# Fitting a helical minibinder to a charged and aromatic surface

Binding a surface that mixes charged and aromatic side chains poses a chemical problem: nonpolar groups gain from being buried, while charges pay for losing their water unless they find a partner. The target here, a DUF4326 domain-containing protein from Chloroflexota, offered such a surface, with arginines and tryptophans on neighboring helices.

Target sequence: MCSITNFKRYGSIQALNQAFGDHWVYIGRANSYAGLEQSPLANPFKVKDFGGRGRTLPHYRRWLWERIQAGDEVILNALKAIADDTVLVCWCKPGPCHGDVVKAAAAWVRNQTDA

The 94-residue starting binder: EIDFSQLSEEELIEILLSSEGSNLQDLVFDLWDSLRESKSGGEAARIFKRVIAELARRVSSPEHKRFLDFMAAVISAELESESEEFEDEDDEEQ

In silico complex, binder last:
């Protein structure tokens, strides 16, 4: 199953490329300072709106399932691009992170298409 | 609306099986949230997995079977993350 790291540990896209080559995938919101474009897998539920860390995850798992069930090609293609050697890059680890849901969903989607 | 914390596993299964159509998925999400609020992560997972395994045997809808399999995968990954002992950093989702 893929791994998850915080962008802050590397500090730049160049450092990520140096560490992981092209095997990393950003899963956060757009960040112009870091040169990161919005991921379709970004958590749409802001921590400040839901009362703290981890409190967005119940909403994120429902949202992601609804997108998968609806056949959202952008979401499904993003999940299919995540392999067992992919490093997911977020801003929230080591705290509770939507990347944990993404990690499980990506593995699950691959198993549906391979079976 | 439903207080899942007061119900046996058999009662949970019967309530979930009596739900219609799309309500099953909402109730399964609510069940997990309720277990996580009232039980340890390990106990919540054991109860939840037993309940959804039995539901998966009893529902006929392929979509419901897929959903239940998805939930089993997601809750397992979330619990593995919680075993980490690092303090959370203050951050804003970006």
């Amino acid at each position: 199953m893929c791994s998850i790291t915080n962008f802050k540990r590397y500090g730049s896209i160049q450092a990520l490329n140096q560490a992981f080559g092209d095997h990393w995938v950003y899963i956060g919101r757009a960040n112009s300072y870091a040169g990161l474009e919005q991921s379709p897998l970004a958590n749409p539920f802001k921590v400040k709106d839901f009362g703290g860390r981890g409190r967005t995850l119940p909403h994120y798992r429902r949202w992601l399932w609804e997108r998968i069930q609806a056949g959202d090609e952008v979401i499904l293609n993003a999940l299919k691009a995540i392999a067992d050697d992919t490093v997911l890059v977020c801003w929230c680890k080591p705290g509770p992170c939507h990347g944990d849901v993404v990690k499980a969903a990506a593995a699950w989607v691959r198993n549906q298409t391979d079976a | 609306e439903i207080d899942f914390s007061q119900l046996s596993e058999e009662e949970l299964i019967e309530i979930l099986l009596s739900s219609e159509g799309s309500n099953l998925q909402d109730l399964v999400f609510d069940l997990w949230d309720s277990l996580r609020e009232s039980k340890s992560g390990g106990e919540a997972a054991r109860i939840f997995k037993r309940v959804i395994a039995e539901l998966a045997r009893r529902v006929s809808s392929p979509e419901h079977k897929r959903f239940l399999d998805f939930m089993a995968a997601v809750i397992s990954a979330e619990l593995e993350s919680e075993s980490e002992e690092f303090e959370d950093e203050d951050d804003e989702e970006q």

All structures were computed, and each effect came from comparing predicted interfaces, with nothing measured in the laboratory.

Initially, the binder's helix 2 faced target Pro58, Arg61, Arg62, Trp65 and Gln69. Helix 4 ran across target Trp65, Trp108 and Val101, and an acidic tail reached target Arg53. Each mutant was built on the best design so far and compared with it. Substitutions always refer to the binder.

## Arg66Phe and Asp91Tyr

Binder Arg66 lay against target Trp108, and Asp91 in the tail formed a salt bridge with target Arg53. With both made aromatic, predicted affinity fell sharply, and the mutant was discarded. Phe66 touched target Trp108 and Gln112, but Tyr91 found no lasting partner and the binder shifted. The lost salt bridge may have mattered, although neither substitution was tested alone.

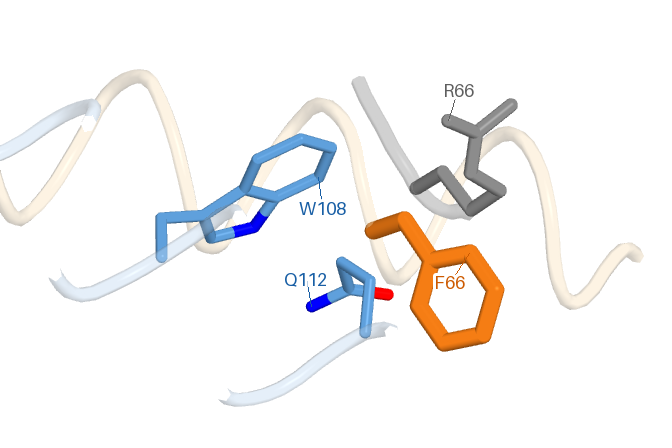
Arg66Phe beside target Trp108 and Gln112, with the old side chain gray, the new one orange and target residues blue. Throughout, dashed lines are the polar contacts of just the one model drawn; only those that persist from model to model count as bonds in the text.

## Phe29Leu and Glu93Lys

Binder Phe29 nestled among target Arg61, Arg62 and Trp65, whereas Glu93 had no regular partner. This mutant was predicted to bind far worse and was dropped. Leu29 reached only target Arg62, Lys93 stayed free, and the repositioned binder lost contacts from its Gln25. Leucine probably could not replace a flat ring that spanned arginine and tryptophan side chains.

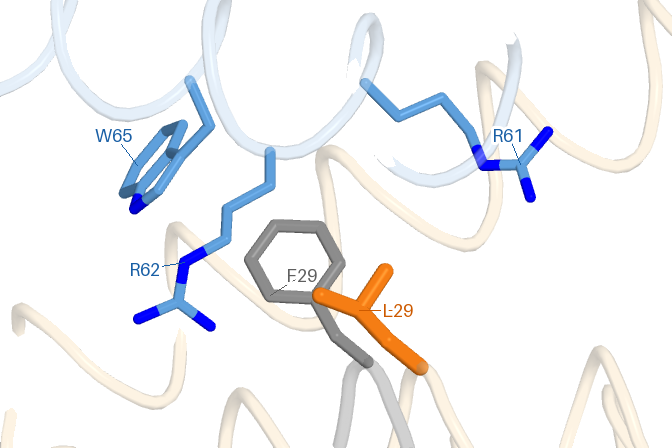
Phe29Leu with target Arg61, Arg62 and Trp65.

## Ala77Val and Glu78Phe

On helix 4, Ala77 grazed target Asp100, Lys103 and Ala104, while Glu78 paired with target Arg61 and rested against target Val101. The modelled interaction got weaker, so the pair was rejected. In a shifted arrangement, Val77 met target Ala104, and Phe78 lay against target Arg61 with no charge to offer it. Losing that salt bridge plausibly outweighed the new nonpolar contact.

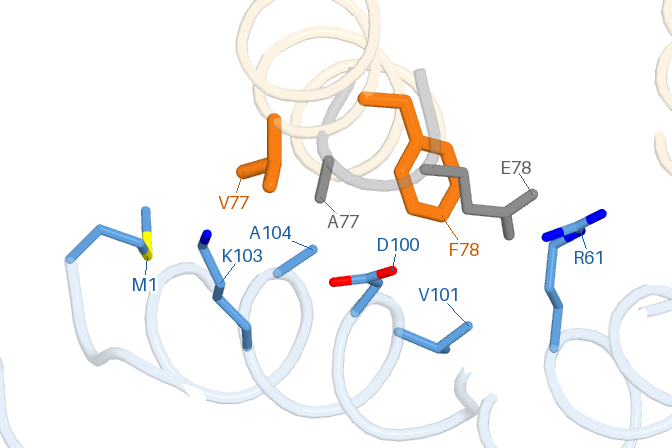
Ala77Val and Glu78Phe among target Met1, Arg61, Asp100, Val101, Lys103 and Ala104.

## Phe86Tyr and Asp88Arg

In the tail, Phe86 rested on target Pro94 and Asp88 brushed target Arg53. Predicted affinity hardly moved, and neither substitution was kept. Tyr86 skimmed target Arg53, and Arg88 skimmed target Val47, Trp91 and Cys92. Tolerance of a charge reversal suggested that this stretch was loosely held.

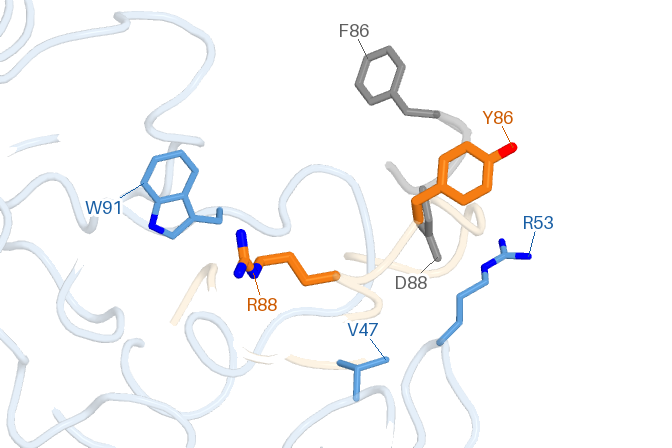
Asp88Arg and Phe86Tyr near target Val47, Arg53 and Trp91, with the old binder overlaid on the new pose.

## Glu78Tyr and Glu87Phe

Binder Glu78 bridged to target Arg61, while Glu87 had no settled contact. The mutant was predicted to bind worse and was set aside. Tyr78 only grazed target Arg61, and Phe87 brushed target Arg53 and Pro96. The binder moved, and its Phe29 and Asp33 also lost hold of target Arg61. Once more, an aromatic ring seemed a poor replacement for the carboxylate at 78.

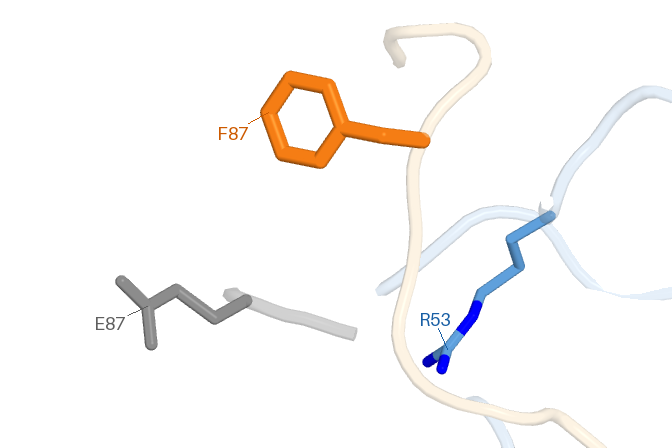
Glu87Phe near target Arg53, with the old binder overlaid on the new pose.

## Gln25Glu and Arg66Gln

Binder Gln25 hydrogen-bonded to target Trp65 and Gln69, and Arg66 leaned on target Trp108. The modelled interaction stayed about as strong, so the starting design remained in place. Glu25 kept the bond to target Trp65 but not to Gln69, and Gln66 made only glancing contacts. Apparently neither that second bond nor the arginine was essential.

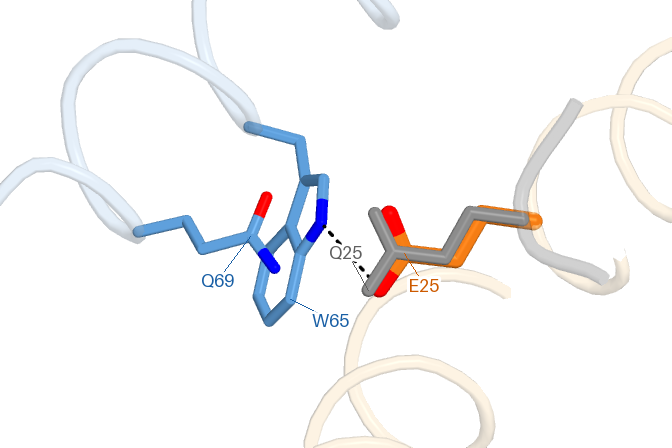
Gln25Glu with target Trp65 and Gln69.

## Trp32Tyr and Ile75Ala

Binder Trp32 made only marginal contact with target Arg61, and Ile75 had no target partner. Predicted affinity rose, making this mutant the best design so far. Tyr32 settled against target Arg61, and binder Asp33 gained a salt bridge to target Arg62 as Asp26 lost its own. The smaller ring may have fitted the arginine better, though Ala75, still clear of the target, could have helped by altering the binder's internal packing.

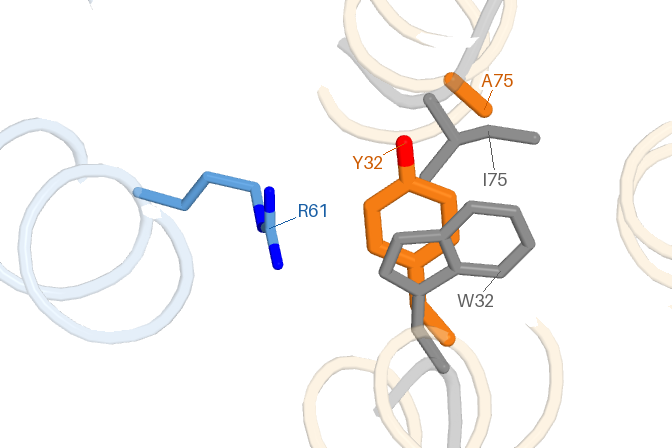
Trp32Tyr and Ile75Ala, shown with target Arg61.

## Ser22Lys and Asp69Ser

Binder Ser22 was out of contact, while Asp69 lay against target Trp108. There was no appreciable change in predicted affinity, and the pair was not adopted. Lys22 remained free, and Ser69 hydrogen-bonded to target Trp108. Contacts elsewhere were both gained and lost, perhaps cancelling out.

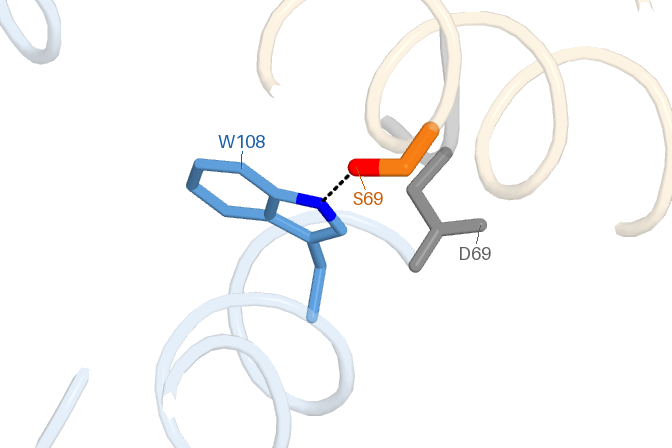
Asp69Ser beside target Trp108.

## Ala77Val and Glu85Asp

Binder Ala77 now touched target Asp100, and Glu85 brushed target Pro94. The modelled interaction got stronger, and both substitutions were carried forward. The binder resettled with Val77 against target Met1, Asp100, Lys103 and Ala104, while Asp85 made no lasting contact. Valine probably filled space that alanine had left empty. Its earlier pairing with Glu78Phe may have masked that benefit.

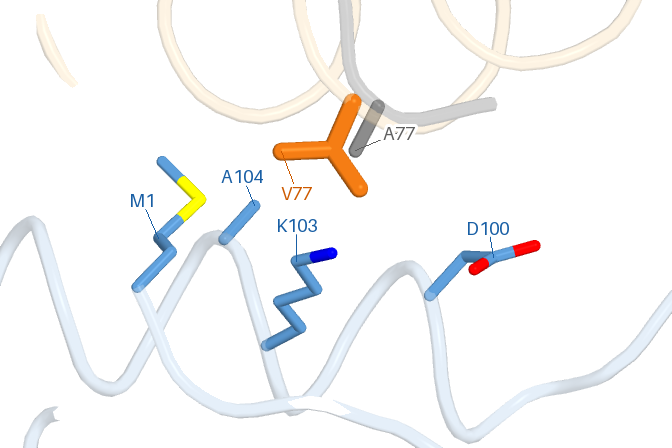
Ala77Val among target Met1, Asp100, Lys103 and Ala104.

## Phe29Leu and Glu87Asp

Binder Phe29 still spanned target Arg61, Arg62 and Trp65, and Glu87 lightly touched target Arg53. Predicted affinity fell, and the mutant went no further. Leu29 again held only target Arg62, while Asp87 lost touch with the target. A similar loss with a different, conservative companion substitution pointed toward the missing ring.

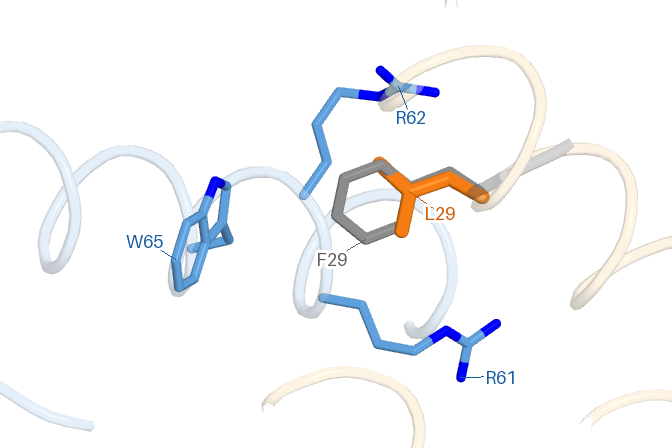
Phe29Leu beside target Arg61, Arg62 and Trp65.

## Leu12Ser, Leu16Ile and Asp69Ser

Leu12 and Leu16 sat in helix 1, off the interface, and Asp69 hydrogen-bonded to target Trp108. Predicted to bind better, this mutant became the best design so far. Ser69 preserved the hydrogen bond, and neither Ser12 nor Ile16 engaged the target, so the contacts did not explain the gain. Since Asp69Ser had earlier appeared in a neutral mutant, an indirect effect from helix 1 was possible.

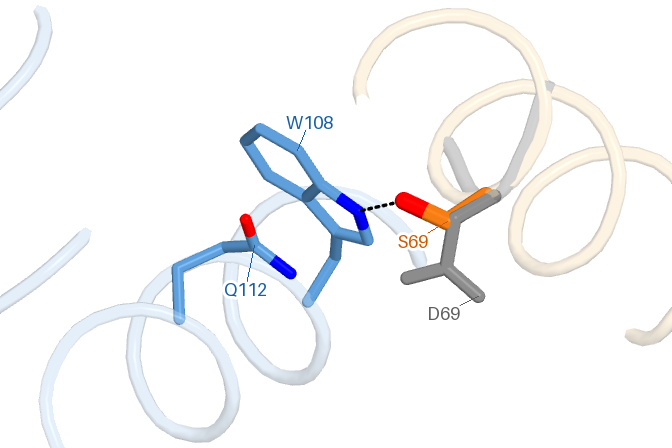
Asp69Ser with target Trp108 and Gln112.

## Asp30Gln, Arg36Thr and Val74Leu

Binder Asp30 formed a salt bridge with target Arg62, Arg36 sat close to the like-charged target Arg61, and Val74 touched that same arginine. Predicted affinity held level, and the substitutions were left behind. Gln30 and Thr36 only skimmed their respective arginines, while Leu74 added contact with target Val101. Reduced repulsion and extra packing may have offset the lost salt bridge.

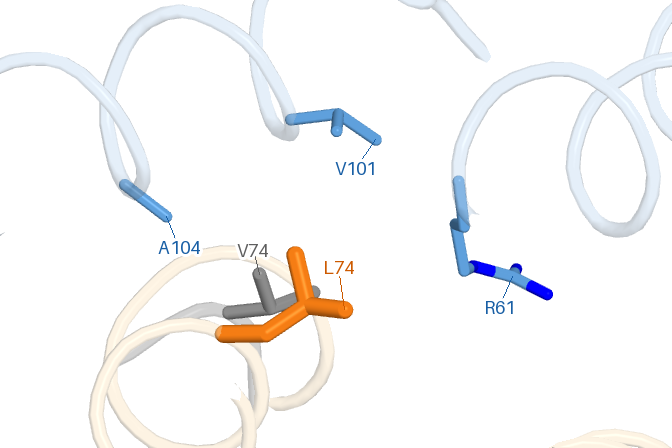
Val74Leu with target Arg61, Val101 and Ala104.

## Phe29Leu and Glu78Asp

Both old residues touched target Arg61: Phe29 with its ring, and Glu78 through a salt bridge. The modelled interaction weakened, and the mutant was rejected. Leu29 retained only target Arg62. The shorter Asp78 no longer paired with target Arg61 and lay near target Asp100, a like charge. Reach therefore seemed to matter at 78, although Phe29Leu alone might have accounted for the decline.

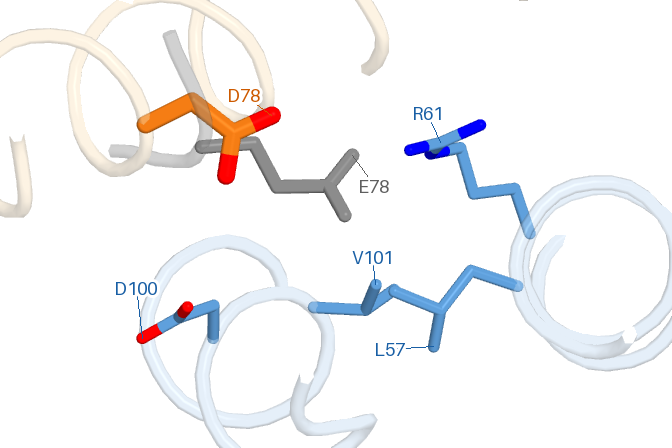
Glu78Asp among target Leu57, Arg61, Asp100 and Val101.

## Phe29Leu, Val77Ile and Glu82Asp

Binder Phe29 lay between target Trp65 and the arginines, Val77 filled the patch around target Ala104, and Glu82 was unengaged. This combination was predicted to bind worse and was not retained. Ile77 kept valine's partners and Asp82 stayed free, but Leu29 again lost target Arg61 and Trp65, making it the likeliest cause.

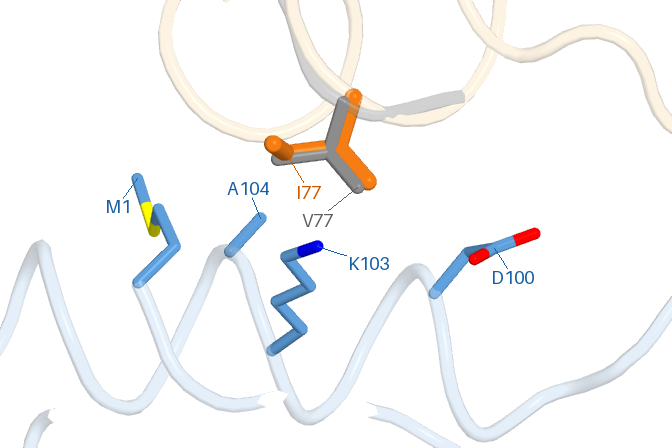
Val77Ile among target Met1, Asp100, Lys103 and Ala104.

## Ile2Val and Ala73Met

Binder Ile2 had no target contact, and Ala73 rested against target Trp108. The modelled interaction was essentially unchanged, so the best design so far stood. Val2 remained uninvolved, while Met73 extended to target Met1, Ala104 and Ala107 as well as Trp108. There was room for methionine, but the cost of ordering its flexible chain may have balanced the added contact.

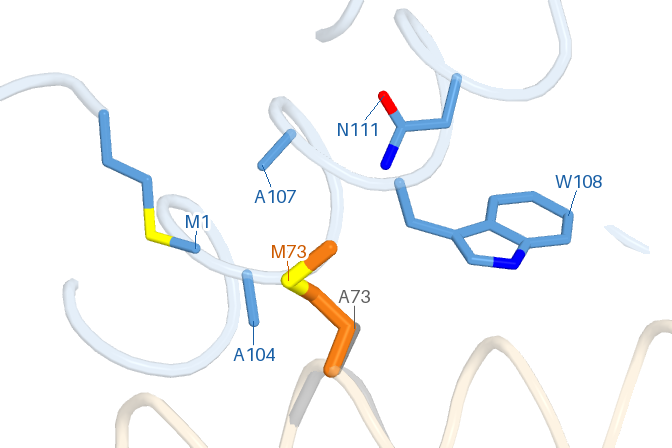
Ala73Met with target Met1, Ala104, Ala107, Trp108 and Asn111.

## Asp3Asn and Glu84Arg

Binder Asp3 and Glu84 both lay in loops without regular target partners. Predicted affinity stayed about the same, and neither change was taken up. Although the binder shifted, Asn3 and Arg84 also found no partners, suggesting that charge mattered little at these positions.

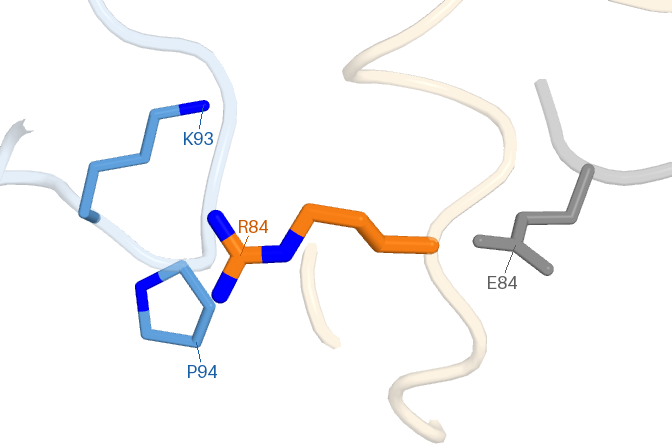
Glu84Arg near target Lys93 and Pro94, with the old binder overlaid on the new pose.

## Ser22Lys and Ala73Met

Binder Ser22 was clear of the target, and Ala73 touched target Trp108. The mutant was predicted to bind about equally well and was passed over. Lys22 contacted nothing on the target, and Met73 reproduced its broader footprint. With a different companion, the extra contact still brought no evident benefit.

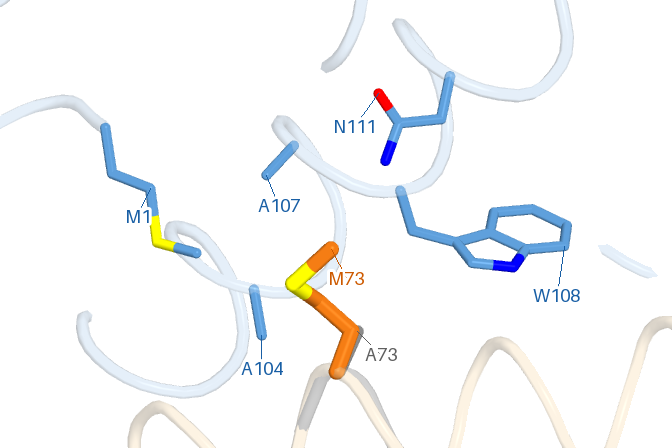
Ala73Met beside target Met1, Ala104, Ala107, Trp108 and Asn111.

## Asp33Pro and Phe67Tyr

Binder Asp33 lay against target Pro58 and formed salt bridges with target Arg61 and Arg62, while Phe67 touched target Trp65. Predicted affinity dropped steeply, and the mutant was discarded. Tyr67 kept its contact, but Pro33 had none, and the shifted binder lost Tyr32's hold on target Arg61. Proline removed the charge and, lacking a backbone amide hydrogen, probably disturbed helix 2. A contribution from Tyr67 could not be excluded.

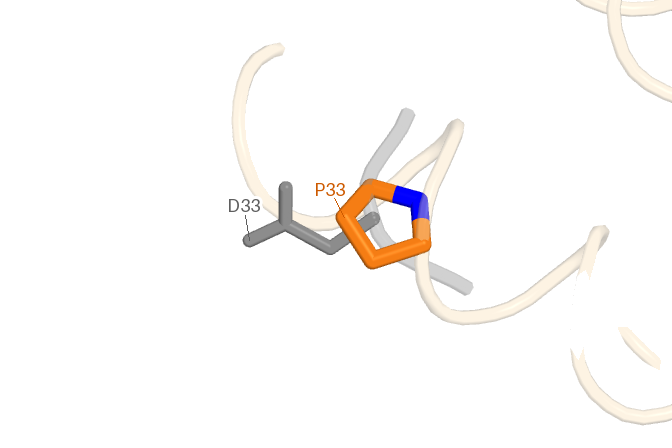
Asp33Pro, with the old binder overlaid on the new pose and no target residue near enough to draw.

## Ser22Lys and Asp26Asn

Binder Ser22 had no partner, and Asp26 by now only brushed target Arg62. The modelled interaction neither strengthened nor weakened appreciably, and the pair was not kept. Lys22 stayed free and Asn26 made the same light contact. With binder Asp30 and Asp33 already paired to that arginine, the charge at 26 was probably redundant.

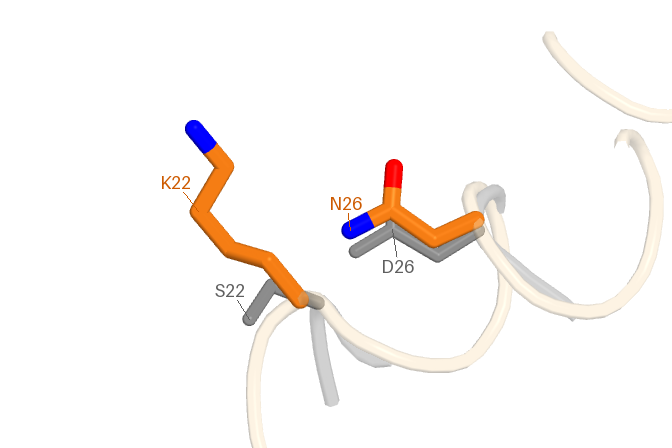
Asp26Asn and Ser22Lys, with no target residue near enough to draw.

## The resulting design and the target's preferences

The best design overall carried Leu12Ser, Leu16Ile, Trp32Tyr, Asp69Ser, Ile75Ala, Ala77Val and Glu85Asp. It was predicted to bind far better than the starting design, with a confidently modelled interface.

Final sequence: EIDFSQLSEEESIEIILSSEGSNLQDLVFDLYDSLRESKSGGEAARIFKRVIAELARRVSSPEHKRFLSFMAAVASVELESESEDFEDEDDEEQ

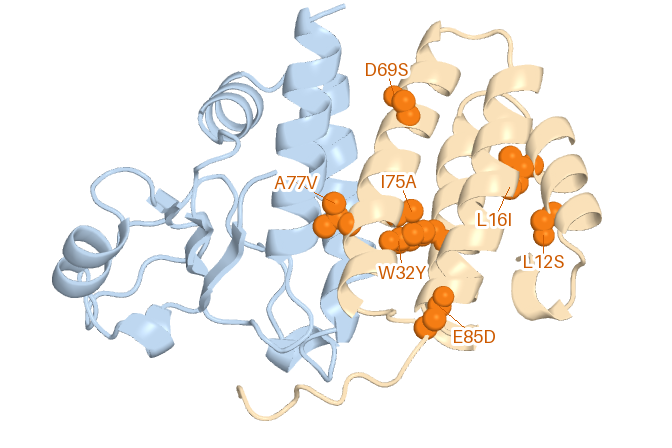
The final complex, with the target pale blue, the binder pale orange and side chains that differ from the start as orange spheres.

Because substitutions always came in groups, each positional preference remained an inference. Around target Arg61 and Arg62, the predictions favored rings alongside carboxylates: binder Phe29, which also reached target Trp65, Tyr32, Asp33 and a full-length glutamate at 78.

Along helix 4, they favored a medium-sized branched side chain such as Val77 by target Ala104. Serine sufficed at binder position 69 to hydrogen-bond with target Trp108, and alanine sufficed at 73. Binder Phe70 lay against target Trp65, Ile68, Ala105 and Trp108 but was never varied, so its importance was suggested by structure alone.

Binder positions 22, 26, 84 and 88 appeared tolerant of changes in charge. The predictions argued against leucine at 29, proline at 33, aromatic or shortened side chains at 78, and the pairing of Arg66Phe with Asp91Tyr. Above all, they favored keeping target Arg61 surrounded by the binder's aromatic rings and acidic side chains.